Biochemist: The target is a DUF3597 domain-containing protein from Pseudomonadota: MGILSSIFQKIFPPSHPAVTQSAASGSTSGSSAAPAQPSSAGGSTIAPDAPAASQAIQEVDVENVLDAMPSAQQLNWRTSIVDLMKLLGLDSSLQSRTSLAHELNYSGDTSDSAAMNIWLHRQVMNKVAQNGGKVPADLKD

The starting antibody Fv, numbered sequentially along each chain, is: VH: EVQLVESGGGLVQPGGSLRLSCAASGFTLSFYVIHWVRQAPGKGLEWVASIFLYNGKTYYADSVKGRFTISADTSKNTAYLQMNSLRAEDTAVYYCARFGEYNYLQLAYWGQGTLVTVSS VL: DIQMTQSPSSLSASVGDRVTITCRASQSIRNSLAWYQQKPGKAPKLLIYSANNLQSGVPSRFSGSRSGTDFTLTISSLQPEDFATYYCQQYYRYPLTFGQGTKVEIK

Modelled complex:
Amino acid sequence: MGILSSIFQKIFPPSHPAVTQSAASGSTSGSSAAPAQPSSAGGSTIAPDAPAASQAIQEVDVENVLDAMPSAQQLNWRTSIVDLMKLLGLDSSLQSRTSLAHELNYSGDTSDSAAMNIWLHRQVMNKVAQNGGKVPADLKD
Amino acid sequence: EVQLVESGGGLVQPGGSLRLSCAASGFTLSFYVIHWVRQAPGKGLEWVASIFLYNGKTYYADSVKGRFTISADTSKNTAYLQMNSLRAEDTAVYYCARFGEYNYLQLAYWGQGTLVTVSS
Amino acid sequence: DIQMTQSPSSLSASVGDRVTITCRASQSIRNSLAWYQQKPGKAPKLLIYSANNLQSGVPSRFSGSRSGTDFTLTISSLQPEDFATYYCQQYYRYPLTFGQGTKVEIK
């Protein structure tokens, strides 16, 4: 269980490919409530939370999702990885952030937490954008 | 003891060029964000440019876009602002600044500034 | 772009006075606001970040608050070293923008 996948589970709907693909190795046994990863064409919602088969990953408005969460008024998720993780209800300790840095292949000095935090925030936003999150252009590469 | 020291300011004619330096000590630039902020005489503060050192991503104010280039040389622990096609309205004290621990856009550490005067 | 409108542009006050400076954003910036103090010939100094968080080493007489898009810097009991110009700054989006400044002068 990775910290990045935990972040995706908090931002994306449960049926979104960013969540289902990251959890696929452990969650395919016996679940039949919804069709398997449908590759359905067209613009209609053939399965309510499933992405359309012939389209790219359905975009999630990350800013709207995060701004609607409890404590969004108090936490600066736009520019702080600590506040982003707190907003998502995740452990934001230095130990957890160092683990996330290793997960994402950070090549900097993890004892310089200021440098690490800025990189982590940016990489999380980049990963969210790469996996169907609509992220403001200011917050990603 | 984080320190930022600007240099390279001076008098230059309109249309001229100048390169400012921001020498960093007490920290290694490699994964930081460096900002340039200017202040015209008797006026307020204006953000000019930012650079993310780990990948070179840059942002510019519209007033300088296409004329100014922010860059860095991590082997010298130094950031730069190349200013081309200078105008009278570019006359200002130029500061480099670095964020604090948790946020890369609030400016916790500032240099002393270097004066650029654009005048014929 | 997000405009920051700061008021008043200047004020005169005595040592011991309560001073209030306001800053209004042209659109929502959530809590992404900083306050700076600048003395003549010096670089700005960060006082407040995230609207109401005191920067390390800043005296507790400084405080910040937010009501919607209106932000307030308060100095509860003005000291001689507090005569300076104060700026707000939004860091919600590029371009980063500052208020025009408030000069606090000795009465």

Structural biologist: Every structure and outcome here is a computed prediction, with no binding measurement behind it.

Biochemist: Briefly, how do heavy N103S and light Y91D together change predicted binding?

Structural biologist: They are predicted to boost it, and this candidate becomes the current lead. In CDR-H3, heavy Ser103 keeps the asparagine's hydrogen bond to target Thr79, with less packing. Light residue 91, in CDR-L3, only grazes target Asn76 and Thr79 either way. Meanwhile, heavy Tyr102 leaves target Val82 to lie against Asn76 and Ser80 and hydrogen-bond to Asp83. That rearrangement may explain the gain, but neither substitution can be credited alone.

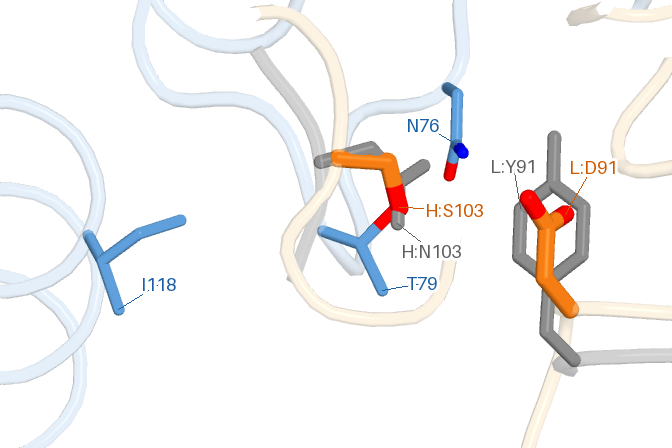
Heavy N103S and light Y91D, with old side chains in gray, new ones in orange, and target Asn76, Thr79 and Ile118 in blue. The close-ups each come from a single predicted structure, whose polar contacts are dashed; the description keeps to bonds found in a majority of the models.

Biochemist: Does heavy F99N cost us anything?

Structural biologist: No, it gains predicted binding and is carried forward. Phe99 in CDR-H3 touches target Ala114 and Ile118, while asparagine retains only Ile118. However, heavy Val33 now reaches Ile118 too, and backbone hydrogen bonds link heavy Glu101 to target Asn117 and heavy Tyr102 to target Ser80. Removing the bulky ring may let the loop settle more closely.

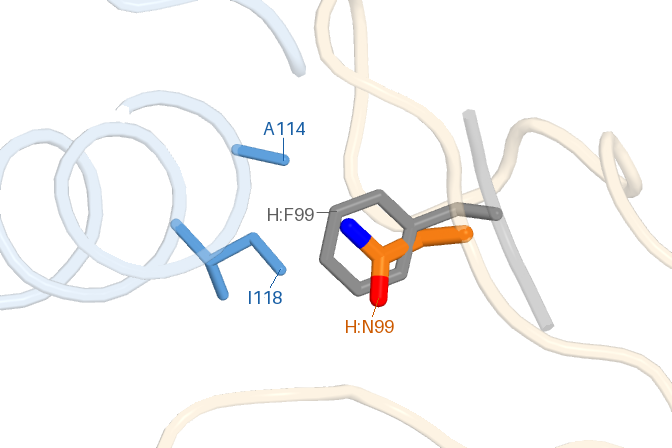
Heavy F99N beside target Ala114 and Ile118.

Biochemist: Is the antibody predicted to bind better with heavy F31Y?

Structural biologist: No, about the same, so the current lead stays. Either ring at this CDR-H1 position rests against target Tyr106, Gly108, Ala115 and Trp119. Tyrosine also reaches Ser107, with no evident benefit.

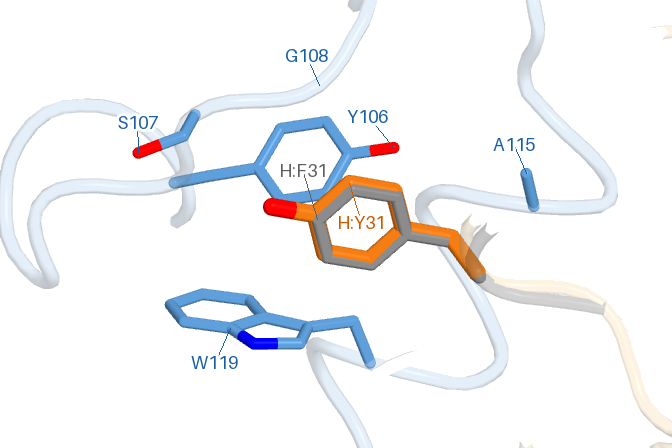
Heavy F31Y with target Tyr106, Ser107, Gly108, Ala115 and Trp119.

Biochemist: Should I worry about combining heavy F31Y with heavy Y54W?

Structural biologist: Yes, binding is predicted to worsen greatly, and the pair is dropped. Tyr54 in CDR-H2 lies against target Trp119 and Arg122 and hydrogen-bonds to Gln123 and Asp141. The candidate cannot be placed reliably, so its contacts are unknown. Since F31Y alone is neutral, suspicion falls on the tryptophan, which is larger and lacks the hydroxyl, though the combination could also matter.

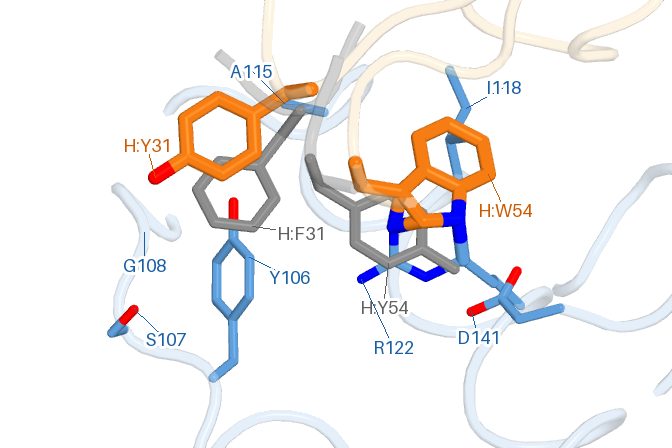
Heavy F31Y and Y54W, with target residues including Tyr106, Ala115, Arg122 and Asp141.

Biochemist: Is light R30S expected to enhance or reduce affinity?

Structural biologist: It is expected to do neither, and the arginine stays. Arg30 in CDR-L1 touches target Asp67 and Gln73, forming a salt bridge with the aspartate. Serine keeps only the Gln73 contact. The bridge apparently contributes little, as often happens where water competes for the charges.

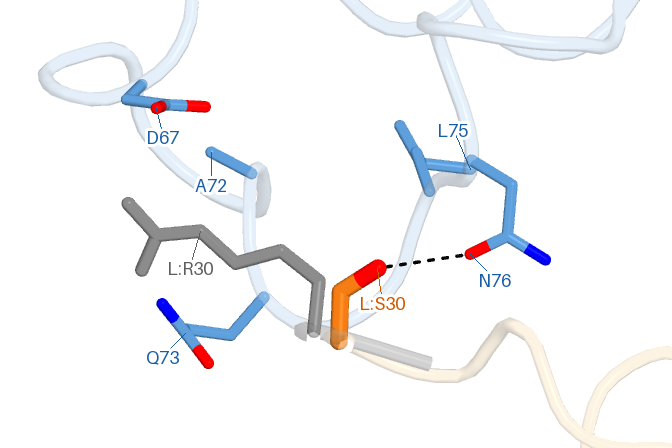
Light R30S near target Asp67, Ala72 and Gln73.

Biochemist: What does heavy Y102L do?

Structural biologist: It erodes predicted binding and is set aside. Leucine preserves the backbone hydrogen bond to target Ser80, but loses the ring's packing against Asn76, Ser80 and Asp83, along with the hydrogen bond to Asp83. A purely hydrophobic side chain seems a poor match for this polar patch.

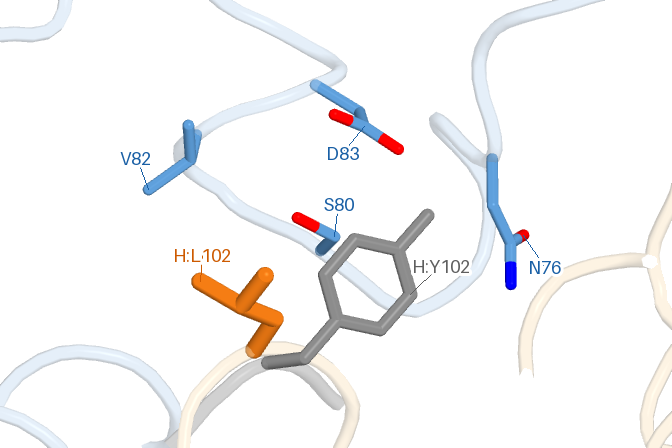
Heavy Y102L with target Asn76, Ser80, Val82 and Asp83.

Biochemist: Is there a price for light S32Y?

Structural biologist: No, modelled binding improves, and this becomes the current lead. Ser32 in CDR-L1 offers just a hydrogen bond to target Asn76. Tyrosine spreads across Asn76, Arg78 and Thr79 and hydrogen-bonds to the target backbone at Trp77 and Arg78. The ring probably fills unused space while delivering its hydroxyl to the main chain. Elsewhere, light Tyr94 gains packing against target Asp138, while heavy Val33 and light Asn31 lose theirs against target Ile118 and Gln74, respectively.

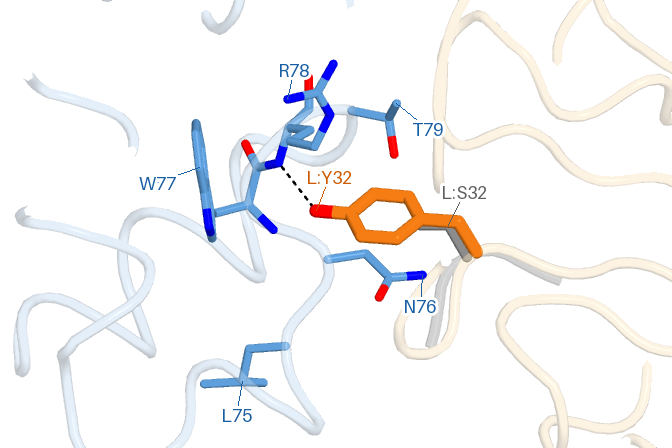
Light S32Y beside target Asn76, Trp77, Arg78 and Thr79.

Biochemist: Does heavy S30L give better predicted binding?

Structural biologist: No, it comes out much the same, so serine stays. Either residue at this CDR-H1 position only brushes target Ala115, suggesting that it is too peripheral for extra bulk to help. Heavy Glu101 picks up packing against target Ser113, to no clear effect.

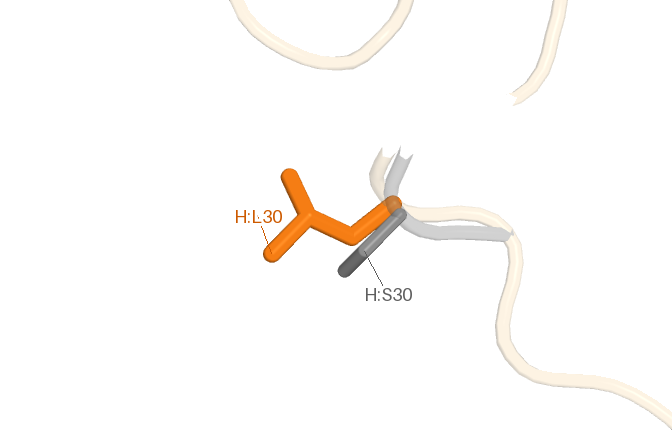
Heavy S30L, with no target residue near enough to be drawn.

Biochemist: Should I be concerned about heavy Y32E?

Structural biologist: Yes, binding is predicted to weaken, so it is not kept. Heavy Tyr32, in CDR-H1, hydrogen-bonds to target Asp112 and nestles against it, Ala114 and Ala115. Glutamate gives up those contacts and puts a negative charge near Asp112. Lost packing and repulsion probably both contribute.

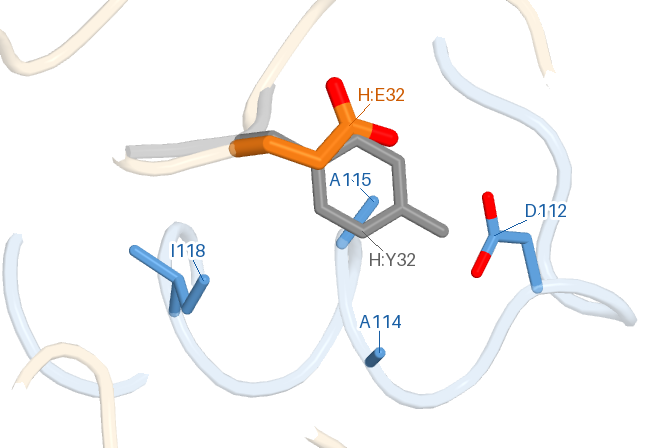
Heavy Y32E with target Asp112, Ala114, Ala115 and Ile118.

Biochemist: Would you expect heavy F31L to raise or lower affinity?

Structural biologist: It is expected to lower it, and the current lead stands. Phenylalanine covers target Tyr106, Ser107, Gly108, Ala115 and Trp119, whereas leucine reaches only Ala115. Other losses include the hydrogen bond from heavy Tyr59 to target Arg122. With tyrosine tolerated here, the surface seems to need a broad, flat ring more than hydrophobicity alone.

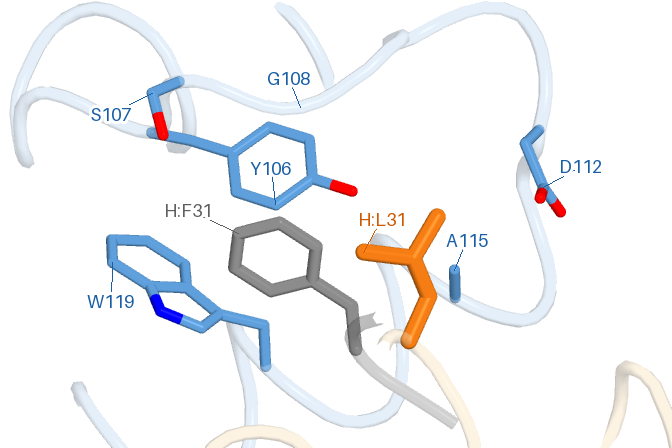
Heavy F31L near target Tyr106, Ser107, Gly108, Ala115 and Trp119.

Biochemist: How, in short, does light N31F change things?

Structural biologist: It sharply erodes predicted binding and is dropped. Asn31 in CDR-L1 makes a backbone hydrogen bond to target Asn76. Phenylalanine loses this and leans on Gln73 and Gln74 instead. Its neighbours also change: light Arg30 loses packing against target Gln73, light Arg66 loses its hydrogen bond to that residue's backbone, and light Tyr32 comes off target Thr79. The ring may displace the loop, outweighing the contacts gained.

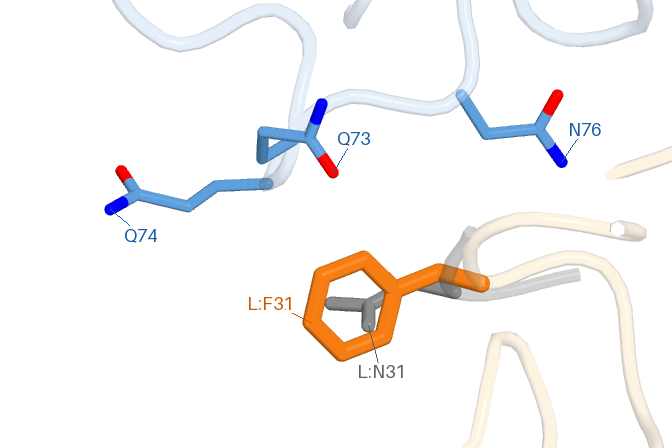
Light N31F beside target Gln73, Gln74 and Asn76.

Biochemist: Do we give anything up with light Y32W?

Structural biologist: Yes, a great deal of predicted binding, so tyrosine stays. No trustworthy bound arrangement emerges, leaving no new contacts to read. Tryptophan may be too wide for the space by target Asn76, Arg78 and Thr79, and it has no hydroxyl to offer the backbone. Since serine is accommodated, crowding seems the likelier cause of so large a loss.

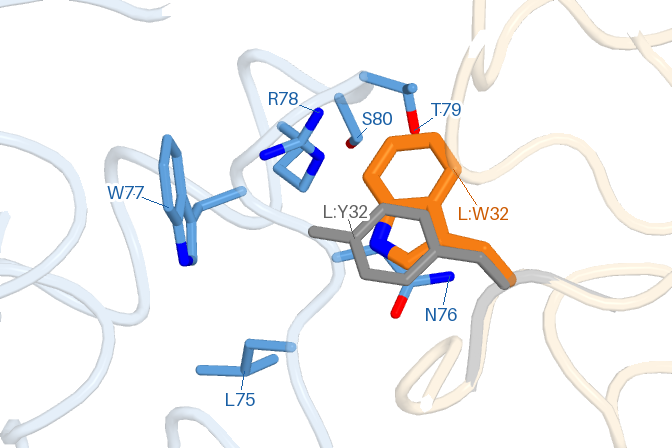
Light Y32W laid onto the earlier design's pose, with target Asn76, Trp77, Arg78 and Thr79.

Biochemist: Is modelled binding better with heavy Y102K?

Structural biologist: No, it is predicted to be worse, and the current lead is unchanged. Lysine could in principle pair with target Asp83, but it merely skims Thr79 and Ser80. Tyrosine's packing and hydrogen bonds with Asn76, Ser80 and Asp83 disappear, and new contacts from heavy Tyr104 apparently do not compensate. As with leucine, this suggests the site favors a ring with a polar tip.

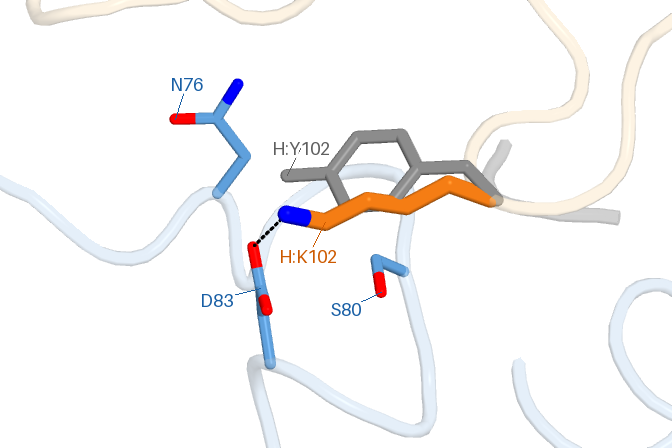
Heavy Y102K with target Asn76, Ser80 and Asp83.

Biochemist: Is heavy F31Y a worry now that the current lead carries light Tyr32?

Structural biologist: No, it seems to leave predicted binding alone, and phenylalanine is retained. Both rings cover target Tyr106, Ser107, Gly108, Ala115 and Trp119, and the added hydroxyl makes no hydrogen bond to the target.

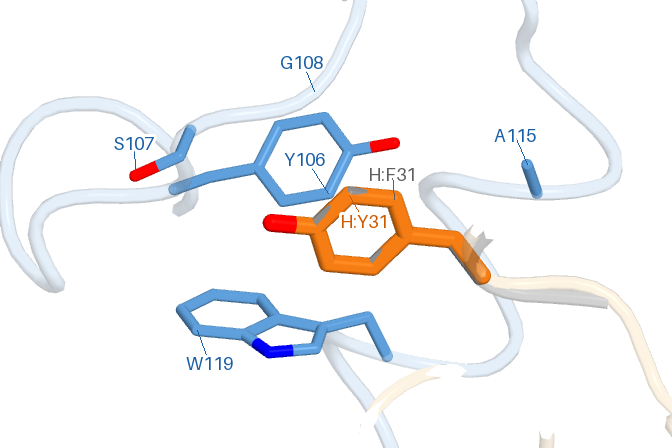
Heavy F31Y beside target Tyr106, Ser107, Gly108, Ala115 and Trp119.

Biochemist: Are heavy N55H and light Y92W together expected to enhance or reduce affinity?

Structural biologist: They are expected to reduce it greatly, and neither is kept. In CDR-H2, heavy His55 preserves the hydrogen bond to target Asp141 and adds packing. In CDR-L3, light Trp92 still lies against target Arg78 but loses the backbone hydrogen bond to it. Hydrogen bonds from heavy Tyr54 to target Asp141 and light Tyr94 to target Asp138 also vanish, although heavy Lys57 gains others. The losses may explain the drop, but the substitutions' effects cannot be separated.

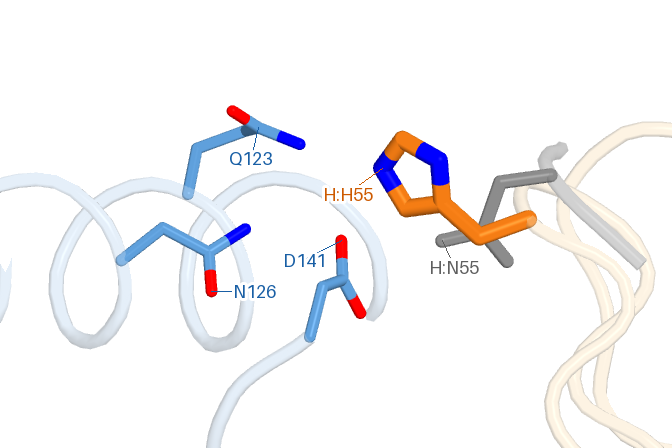
Heavy N55H with target Gln123, Asn126 and Asp141.

Biochemist: Which design comes out best overall?

Structural biologist: The one carrying heavy F99N and N103S with light S32Y and Y91D, which is predicted to bind far better than the start: VH: EVQLVESGGGLVQPGGSLRLSCAASGFTLSFYVIHWVRQAPGKGLEWVASIFLYNGKTYYADSVKGRFTISADTSKNTAYLQMNSLRAEDTAVYYCARNGEYSYLQLAYWGQGTLVTVSS VL: DIQMTQSPSSLSASVGDRVTITCRASQSIRNYLAWYQQKPGKAPKLLIYSANNLQSGVPSRFSGSRSGTDFTLTISSLQPEDFATYYCQQDYRYPLTFGQGTKVEIK

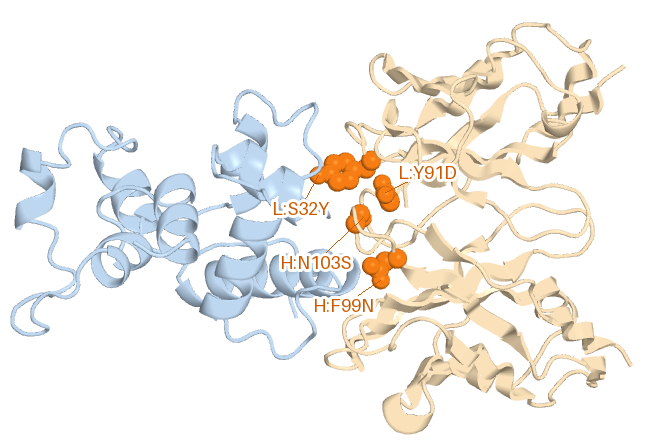
The whole final complex, with the target in pale blue, the binder in pale orange and side chains that differ from the start as orange spheres.

Biochemist: So what does this target want from a binder?

Structural biologist: The predictions favor aromatic rings matched to their sites. Heavy position 31 takes phenylalanine or tyrosine against target Tyr106 and Trp119. Tyrosine suits places that combine packing with hydrogen bonding: heavy 32 at target Asp112, heavy 102 at target Asn76 and Asp83, light 32 along the target backbone at Trp77 and Arg78, and probably heavy 54 at target Gln123 and Asp141. Nearby, asparagine is favored over phenylalanine at heavy 99 and light 31, while heavy Ser103 and light Asp91 are supported only as a pair. Position 30 on either chain is indifferent to the changes tried.

The predictions argue against replacing the rings at heavy 31 or 102 with aliphatic side chains, putting a negative charge beside target Asp112, or enlarging light Tyr32 to tryptophan. Tryptophan at heavy 54 or light 92 is also suspect, though each appears only alongside another substitution.